A tyrosine, set in a helix among small and polar neighbours, marks this site on DNA primase from Lachnospiraceae. Hydrophobic side chains lie to one side of it and glutamates to the other.

Target sequence, possibly a single domain of the enzyme: MNLFEKVKALISARTVISDYGVKISKNEMACCPFHNDKHPSMKVTDDHYHCFGCGSHGDVISFVARLKGLSNYDAACEIIREYSLPIETEHSIKDKERKKFLKNKSQESYVTSVKKQFYGWVNEKVHELRDCEELIAETKEYILRTDPGVALNSNRFAYMLQKESTIGYWLHILCMGDDADKRSLFLEEREEVNRIAANIKRAGNEILGSSRKCVG

Starting binder, a 94-residue minibinder: MRRIYRRLRRFFRHFMYFVWQLFRRNGGRLRRAYRRFRREFRRSRGDYGRLLDLVRNLIRELLRDPSISPLEKIVVRAYLRDLRALRRRYRRER

Modelled complex:
Amino acid sequence: MNLFEKVKALISARTVISDYGVKISKNEMACCPFHNDKHPSMKVTDDHYHCFGCGSHGDVISFVARLKGLSNYDAACEIIREYSLPIETEHSIKDKERKKFLKNKSQESYVTSVKKQFYGWVNEKVHELRDCEELIAETKEYILRTDPGVALNSNRFAYMLQKESTIGYWLHILCMGDDADKRSLFLEEREEVNRIAANIKRAGNEILGSSRKCVG
Amino acid sequence: MRRIYRRLRRFFRHFMYFVWQLFRRNGGRLRRAYRRFRREFRRSRGDYGRLLDLVRNLIRELLRDPSISPLEKIVVRAYLRDLRALRRRYRRER
């Protein structure tokens, strides 16, 4: 049994999560510490936790790792220390910790890569959604200048106008929101963001492209 | 997980943001209607049928209001179409 399995066998997620200051109700629900949770949305059992609000989930070790910004190994060691678990973690391997130092750098590199992917996604979507705003503005100017009566009957134009507000909402979150709101958007809405952005580009290109057919 | 409830929550979130922006642009005339709507919306949390009714009622008020521009009414009508489709799906899948 590896170190992580030994820790999980000897201590419950409920006990540790409660001791870290998370109040768990009789129905096993708690307010999630990983997003701005106004009411209990995180279920905590002996084996794991799962937040239905932000999607955070895992075992006791991953909870402590995420809460404290530690590697899984360091979180397990902290649990062993704090609860005096009879698990050898070691000083006996500590002199060989140079190899574990290199492994920990690899784990930190993985965490850094996930964060880079997330913030890369945020930056990519801000740019893409601003391009969509520019396209909507261009399409508005074109239609209102050429034939406002067509504007009232164009389903493509109505779609673009409706989604302008939706894009504004997403840009507000991505530029001004806290990380919890950004993570919720990434986890729950990224396919919808991609779909709406693509539909706006298609609608705008079709409207503006029909004006360009007569150009030599 | 039920896709209809995710679609409803998404619709309400986007509609609420649109309405907030709309009332901000149009000033105090619509502010009382917005406050009433928001209060009743919060009180009806978890009752999707009632929430859909509240949204429909606000949409009707907006469509009758001459201070709402023709372009803004195009958007309000697009939300009405989405609302009707969601209500039909909600009735089927309850």

Every structure and every effect on binding here is computed, and none is measured. The binder's first helix lies against that tyrosine, target Tyr169, and reaches Glu189 and Glu192, while its fourth helix meets target Leu152, Ala158, Leu161 and Gln162. Each mutant is compared with the parent, the best design up to that point, which stays in place unless a mutant beats it.

Briefly, what does isoleucine in place of binder Leu71 do to binding?

Prediction: It impairs it. Leucine, on the fourth helix, grazes target Phe157 and Leu161, whereas isoleucine packs against Leu161 alone. The two are equally large and similarly hydrophobic, so shape probably matters here: isoleucine branches closer to the backbone.

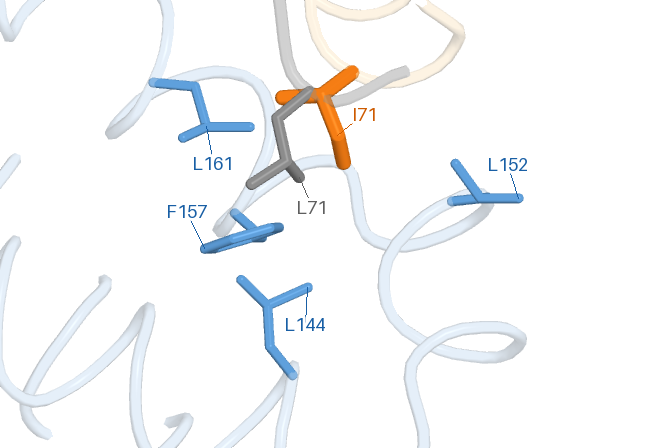
Isoleucine (orange, new) in place of Leu71 (gray, old), with target Leu144, Leu152, Phe157 and Leu161 in blue. These views use one predicted model apiece and draw its polar contacts as dashes; the text follows the consensus of the predictions, so the two can differ.

Does the binder bind the target better with tryptophan in place of its Val75?

Prediction: No, far worse. Valine, on the fourth helix, nestles against target Leu161 and Gln162. With tryptophan, no reliable bound arrangement emerges, which suggests that the space is too tight for a double ring.

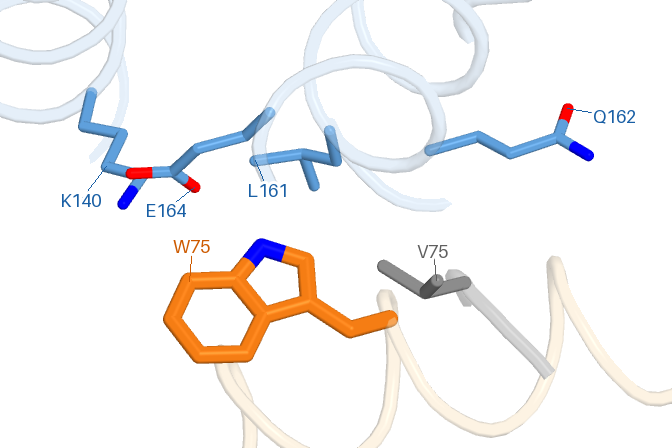
Tryptophan in place of Val75, with target Lys140, Leu161, Gln162 and Glu164.

Is the mutant with lysine in place of binder Arg81 better, worse or tied?

Prediction: Tied. Both side chains only brush target Asn155 from the fourth helix. The positive charge is preserved, and so light a contact seems to ask little of the group that carries it.

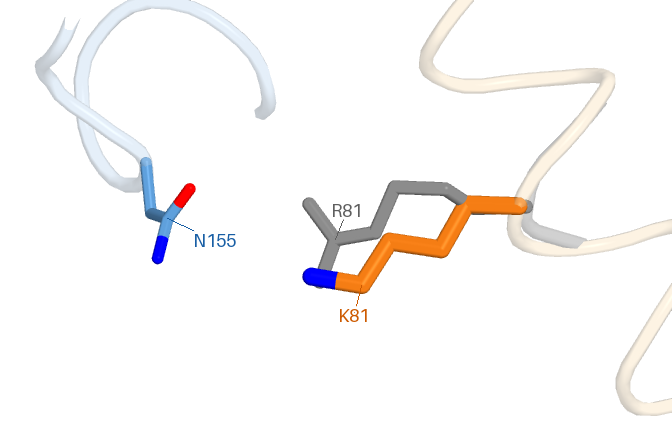
Lysine in place of Arg81, with target Asn155.

In short, how does methionine in place of binder Tyr79 affect binding?

Prediction: It impairs it greatly. Tyrosine, on the fourth helix, rests against target Gln162, while methionine only skims Gln162 and Ser165. Binder Arg10 also loses its salt bridge to target Glu192. A slim, flexible chain may be a poor substitute for a broad ring against the glutamine.

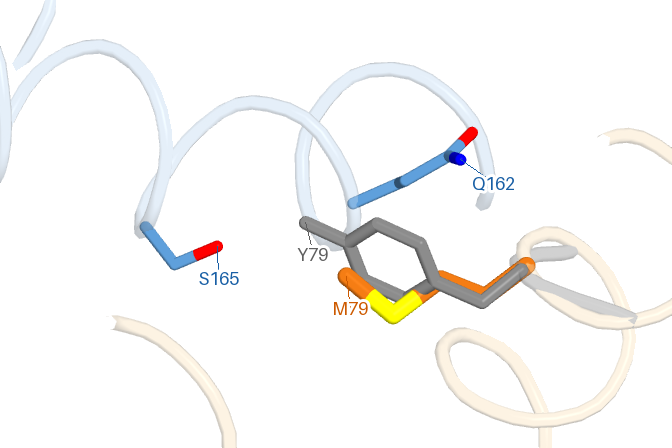
Methionine in place of Tyr79, with target Gln162 and Ser165 and the old binder laid onto the new pose.

Does binding improve with alanine in place of binder Arg13?

Prediction: No, it stays about the same. From the first helix, arginine packs against target Tyr169, hydrogen-bonds to it and forms a salt bridge with Glu189. Alanine keeps only the packing. Meanwhile binder Tyr17 gains a hydrogen bond to the backbone of target Gly168 and contact with His172, which may offset the loss.

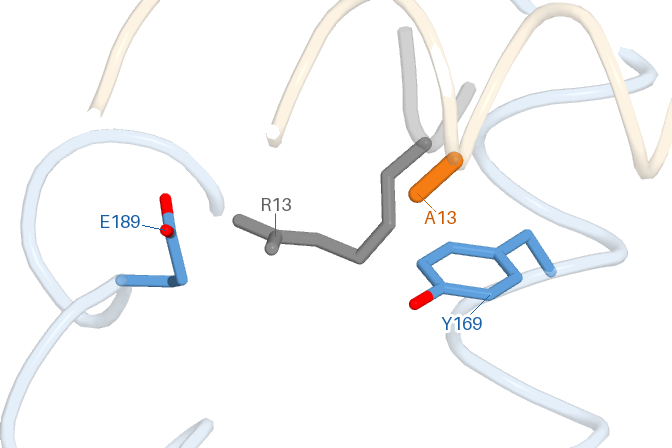
Alanine in place of Arg13, with target Tyr169 and Glu189.

Better, worse or a tie: which fits alanine in place of binder Leu71?

Prediction: Worse, by a wide margin. Leucine's light touch on target Phe157 and Leu161 disappears, and alanine finds no lasting contact. Binder His14 gains a hydrogen bond to target Glu189, but that does not make up the difference. Leucine may fill more useful space than its faint contacts imply.

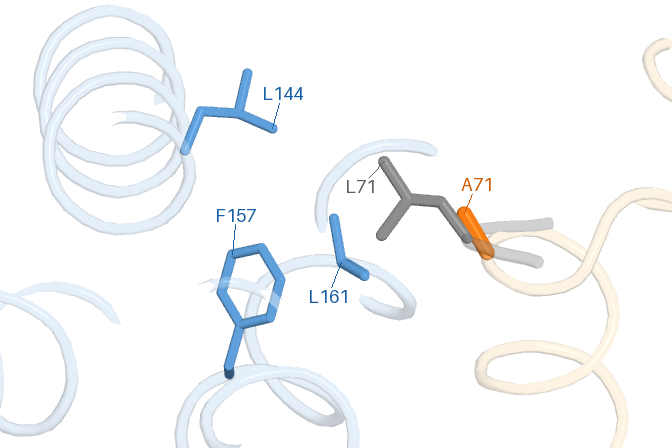
Alanine in place of Leu71, with target Leu144, Phe157 and Leu161.

Briefly, what does tryptophan in place of binder Tyr79 do to binding?

Prediction: It improves it. Tryptophan lies against target Gln162, as tyrosine does. Elsewhere, binder His14 gains a hydrogen bond to target Glu189, and binder Asp82 a salt bridge to target Lys163. Taken with the methionine result, this suggests that a broad aromatic face suits the position, perhaps by helping to seat both helices. This mutant becomes the parent.

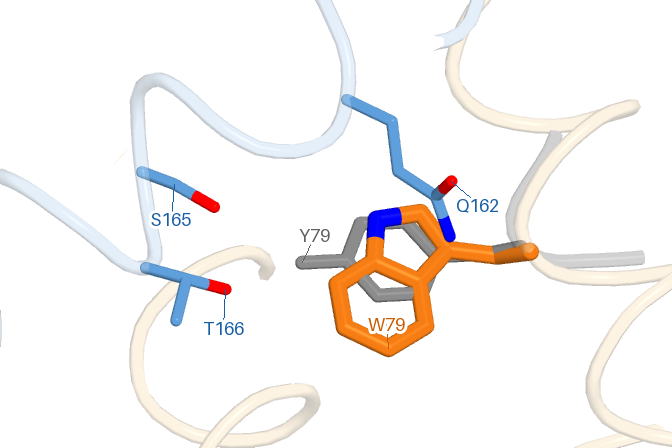
Tryptophan in place of Tyr79, with target Gln162, Ser165 and Thr166.

Does the binder bind the target better with tryptophan in place of its Tyr17?

Prediction: Yes, better. In the parent, this first-helix tyrosine covers target Ser165, Gly168 and Tyr169. Tryptophan keeps those contacts, extends to His172 and hydrogen-bonds to the backbone of Ser165. Glycine has no side chain, which probably leaves room for the larger ring, and the ring's NH can donate to a backbone carbonyl. This mutant becomes the parent, carrying both Trp17 and Trp79.

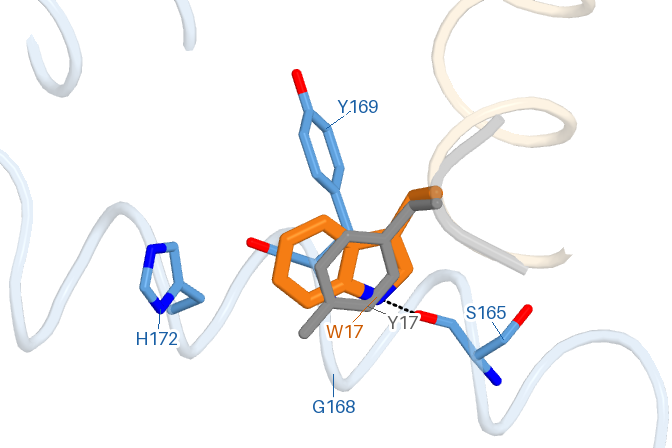
Tryptophan in place of Tyr17, with target Ser165, Gly168, Tyr169 and His172.

Is the mutant with leucine in place of binder Arg24 better, worse or tied?

Prediction: Tied. Neither residue makes lasting contact with the target from this part of the first helix, which is probably why trading a charge for a hydrophobic group matters so little.

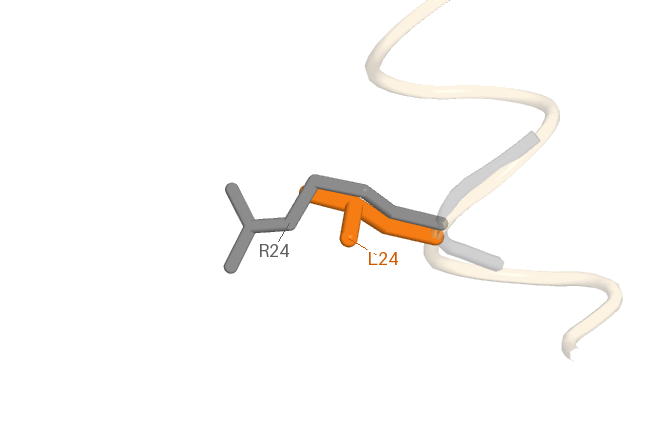
Leucine in place of Arg24, with no target residue close enough to be drawn.

In short, how does glutamate in place of binder Leu71 affect binding?

Prediction: It impairs it greatly. In the present parent, leucine lightly touches target Leu152, Phe157 and Leu161. Glutamate packs against Leu152 and Leu161, but this puts a negative charge among hydrophobic groups, where shedding water is likely to be costly. Alongside isoleucine and alanine, it points to a need for leucine's size, shape and nonpolar character together.

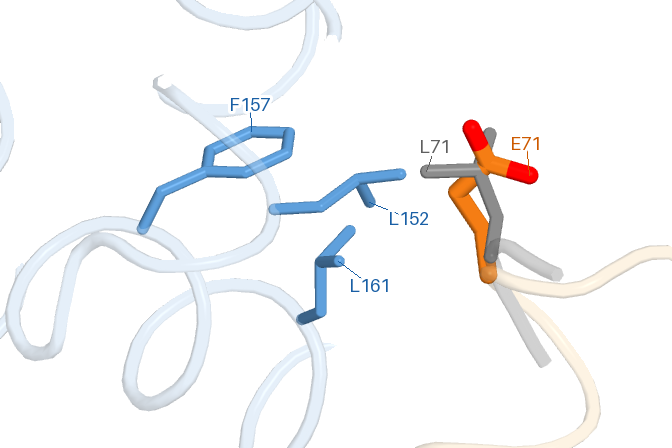
Glutamate in place of Leu71, with target Leu152, Phe157 and Leu161.

Does binding improve with leucine in place of binder Pro70?

Prediction: No, it stays about the same. Proline, on the fourth helix, has no persistent contact with the target, while leucine reaches target Leu152. The new hydrophobic contact brings no clear benefit, perhaps because it lies at the rim of the interface.

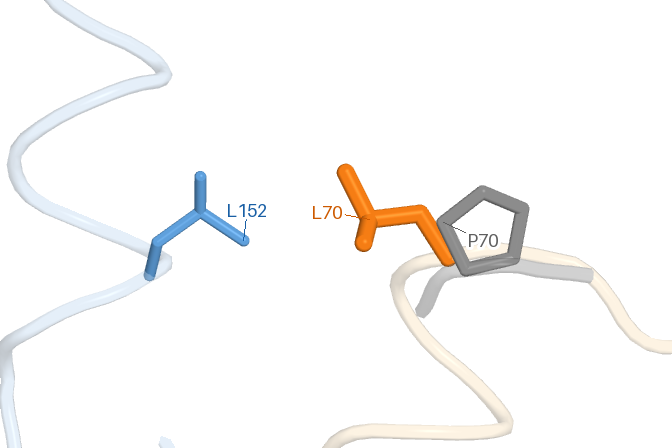
Leucine in place of Pro70, with target Leu152.

Better, worse or a tie: which fits leucine in place of binder Phe18?

Prediction: Much worse. Phenylalanine, on the first helix, leans on target Ser165, and with leucine the binder cannot be placed on the target with confidence. That modest contact hardly explains so large an effect. The ring may also support the binder's own packing.

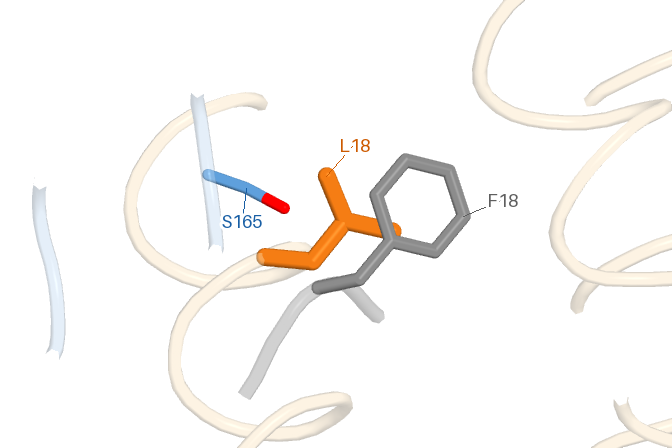
Leucine in place of Phe18, with target Ser165.

Briefly, what does lysine in place of binder Arg10 do to binding?

Prediction: It impairs it severely. Arginine, on the first helix, lies against target Glu189 and Glu192 and forms a salt bridge with the latter. Lysine keeps the bridge and the contact with Glu189 but no longer packs against Glu192. Binder Asp82 also loses its bridge to target Lys163. Charge alone appears insufficient, and arginine's broad, flat guanidinium group may span the glutamates better.

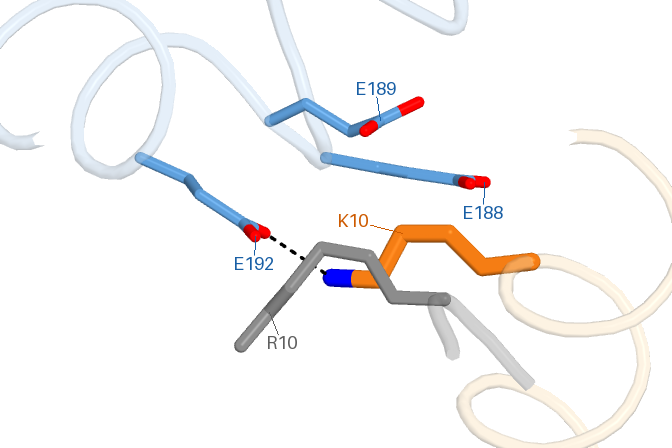
Lysine in place of Arg10, with target Glu188, Glu189 and Glu192.

Does the binder bind the target better with glutamate in place of its Arg87?

Prediction: No, about the same. This position lies late in the fourth helix, and neither side chain stays in touch with the target. That separation probably explains why even a charge reversal is tolerated.

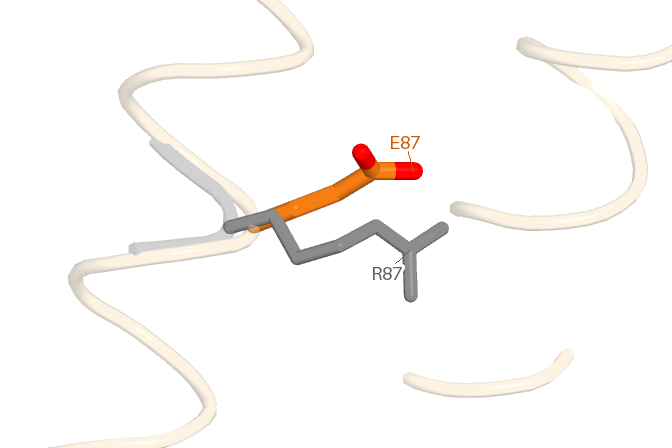
Glutamate in place of Arg87, with no target residue close enough to be drawn.

Is the mutant with asparagine in place of binder Arg6 better, worse or tied?

Prediction: Tied. Although this early part of the first helix is near the target's glutamates, neither arginine nor asparagine holds a contact there. The positive charge seems dispensable.

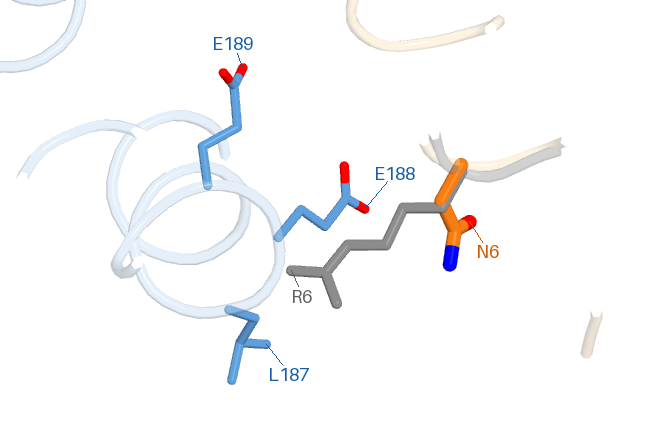
Asparagine in place of Arg6, with target Leu187, Glu188 and Glu189.

In short, how does asparagine in place of binder Arg13 affect binding?

Prediction: It impairs it greatly. Arginine's hydrogen bond to target Tyr169 and salt bridge to Glu189 vanish, asparagine only grazes Tyr169, and the binder shifts. Binder Arg6 now pairs with target Glu188, and Arg10 with Glu188 and Glu189, but Arg10 stops packing against Glu192. Binder His14 loses its contact with target Trp170 and its hydrogen bond to Glu189.

Since alanine is tolerated in an earlier parent, losing arginine's polar bonds is unlikely to be the whole cause. Arginine and alanine both pack against Tyr169 and favor helices, whereas asparagine packs poorly here and is a weaker helix former.

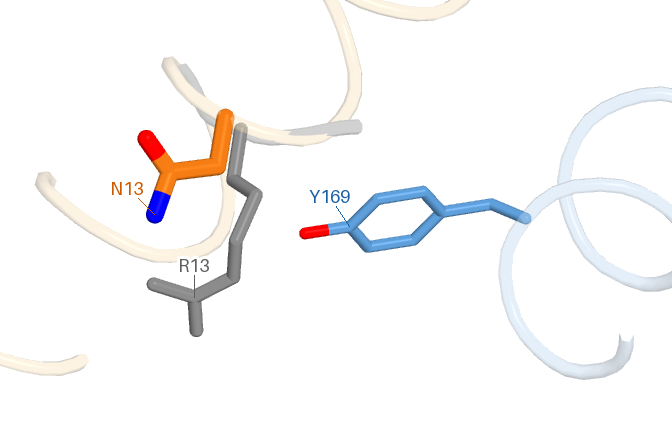
Asparagine in place of Arg13, with target Tyr169 and the old binder laid onto the new pose.

The best design overall has tryptophan in place of both Tyr17 and Tyr79. It is predicted to bind far better than the starting binder, with a confidently modelled interface.

Final sequence: MRRIYRRLRRFFRHFMWFVWQLFRRNGGRLRRAYRRFRREFRRSRGDYGRLLDLVRNLIRELLRDPSISPLEKIVVRAWLRDLRALRRRYRRER

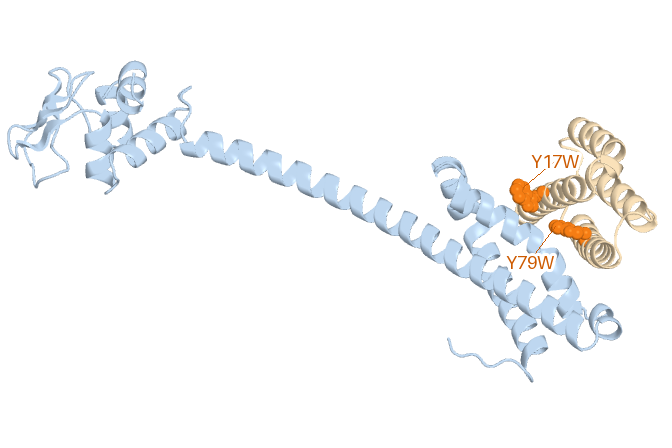
The final complex, with the target in pale blue, the binder in pale orange and the side chains of binder Trp17 and Trp79 as orange spheres.

On the binder's first helix, the predictions favor tryptophan at 17, spread from target Ser165 to His172, phenylalanine at 18, and arginine at 10 against target Glu189 and Glu192. Position 13 appears to need a side chain that packs against target Tyr169, as arginine and alanine do. On the fourth helix, they favor leucine at 71 by the target's hydrophobic patch, compact valine at 75, and tryptophan at 79 against target Gln162. Binder His14, Ile74, Ala78 and Asp82 complete the modelled interface, though no mutation tests them.

Binder positions 6, 24, 70, 81 and 87 accept the mutations tried with little predicted effect. The predictions weigh against great bulk at 75, giving up the ring at 18 or 79, lysine at 10, asparagine at 13, and shrinking, reshaping or charging the leucine at 71.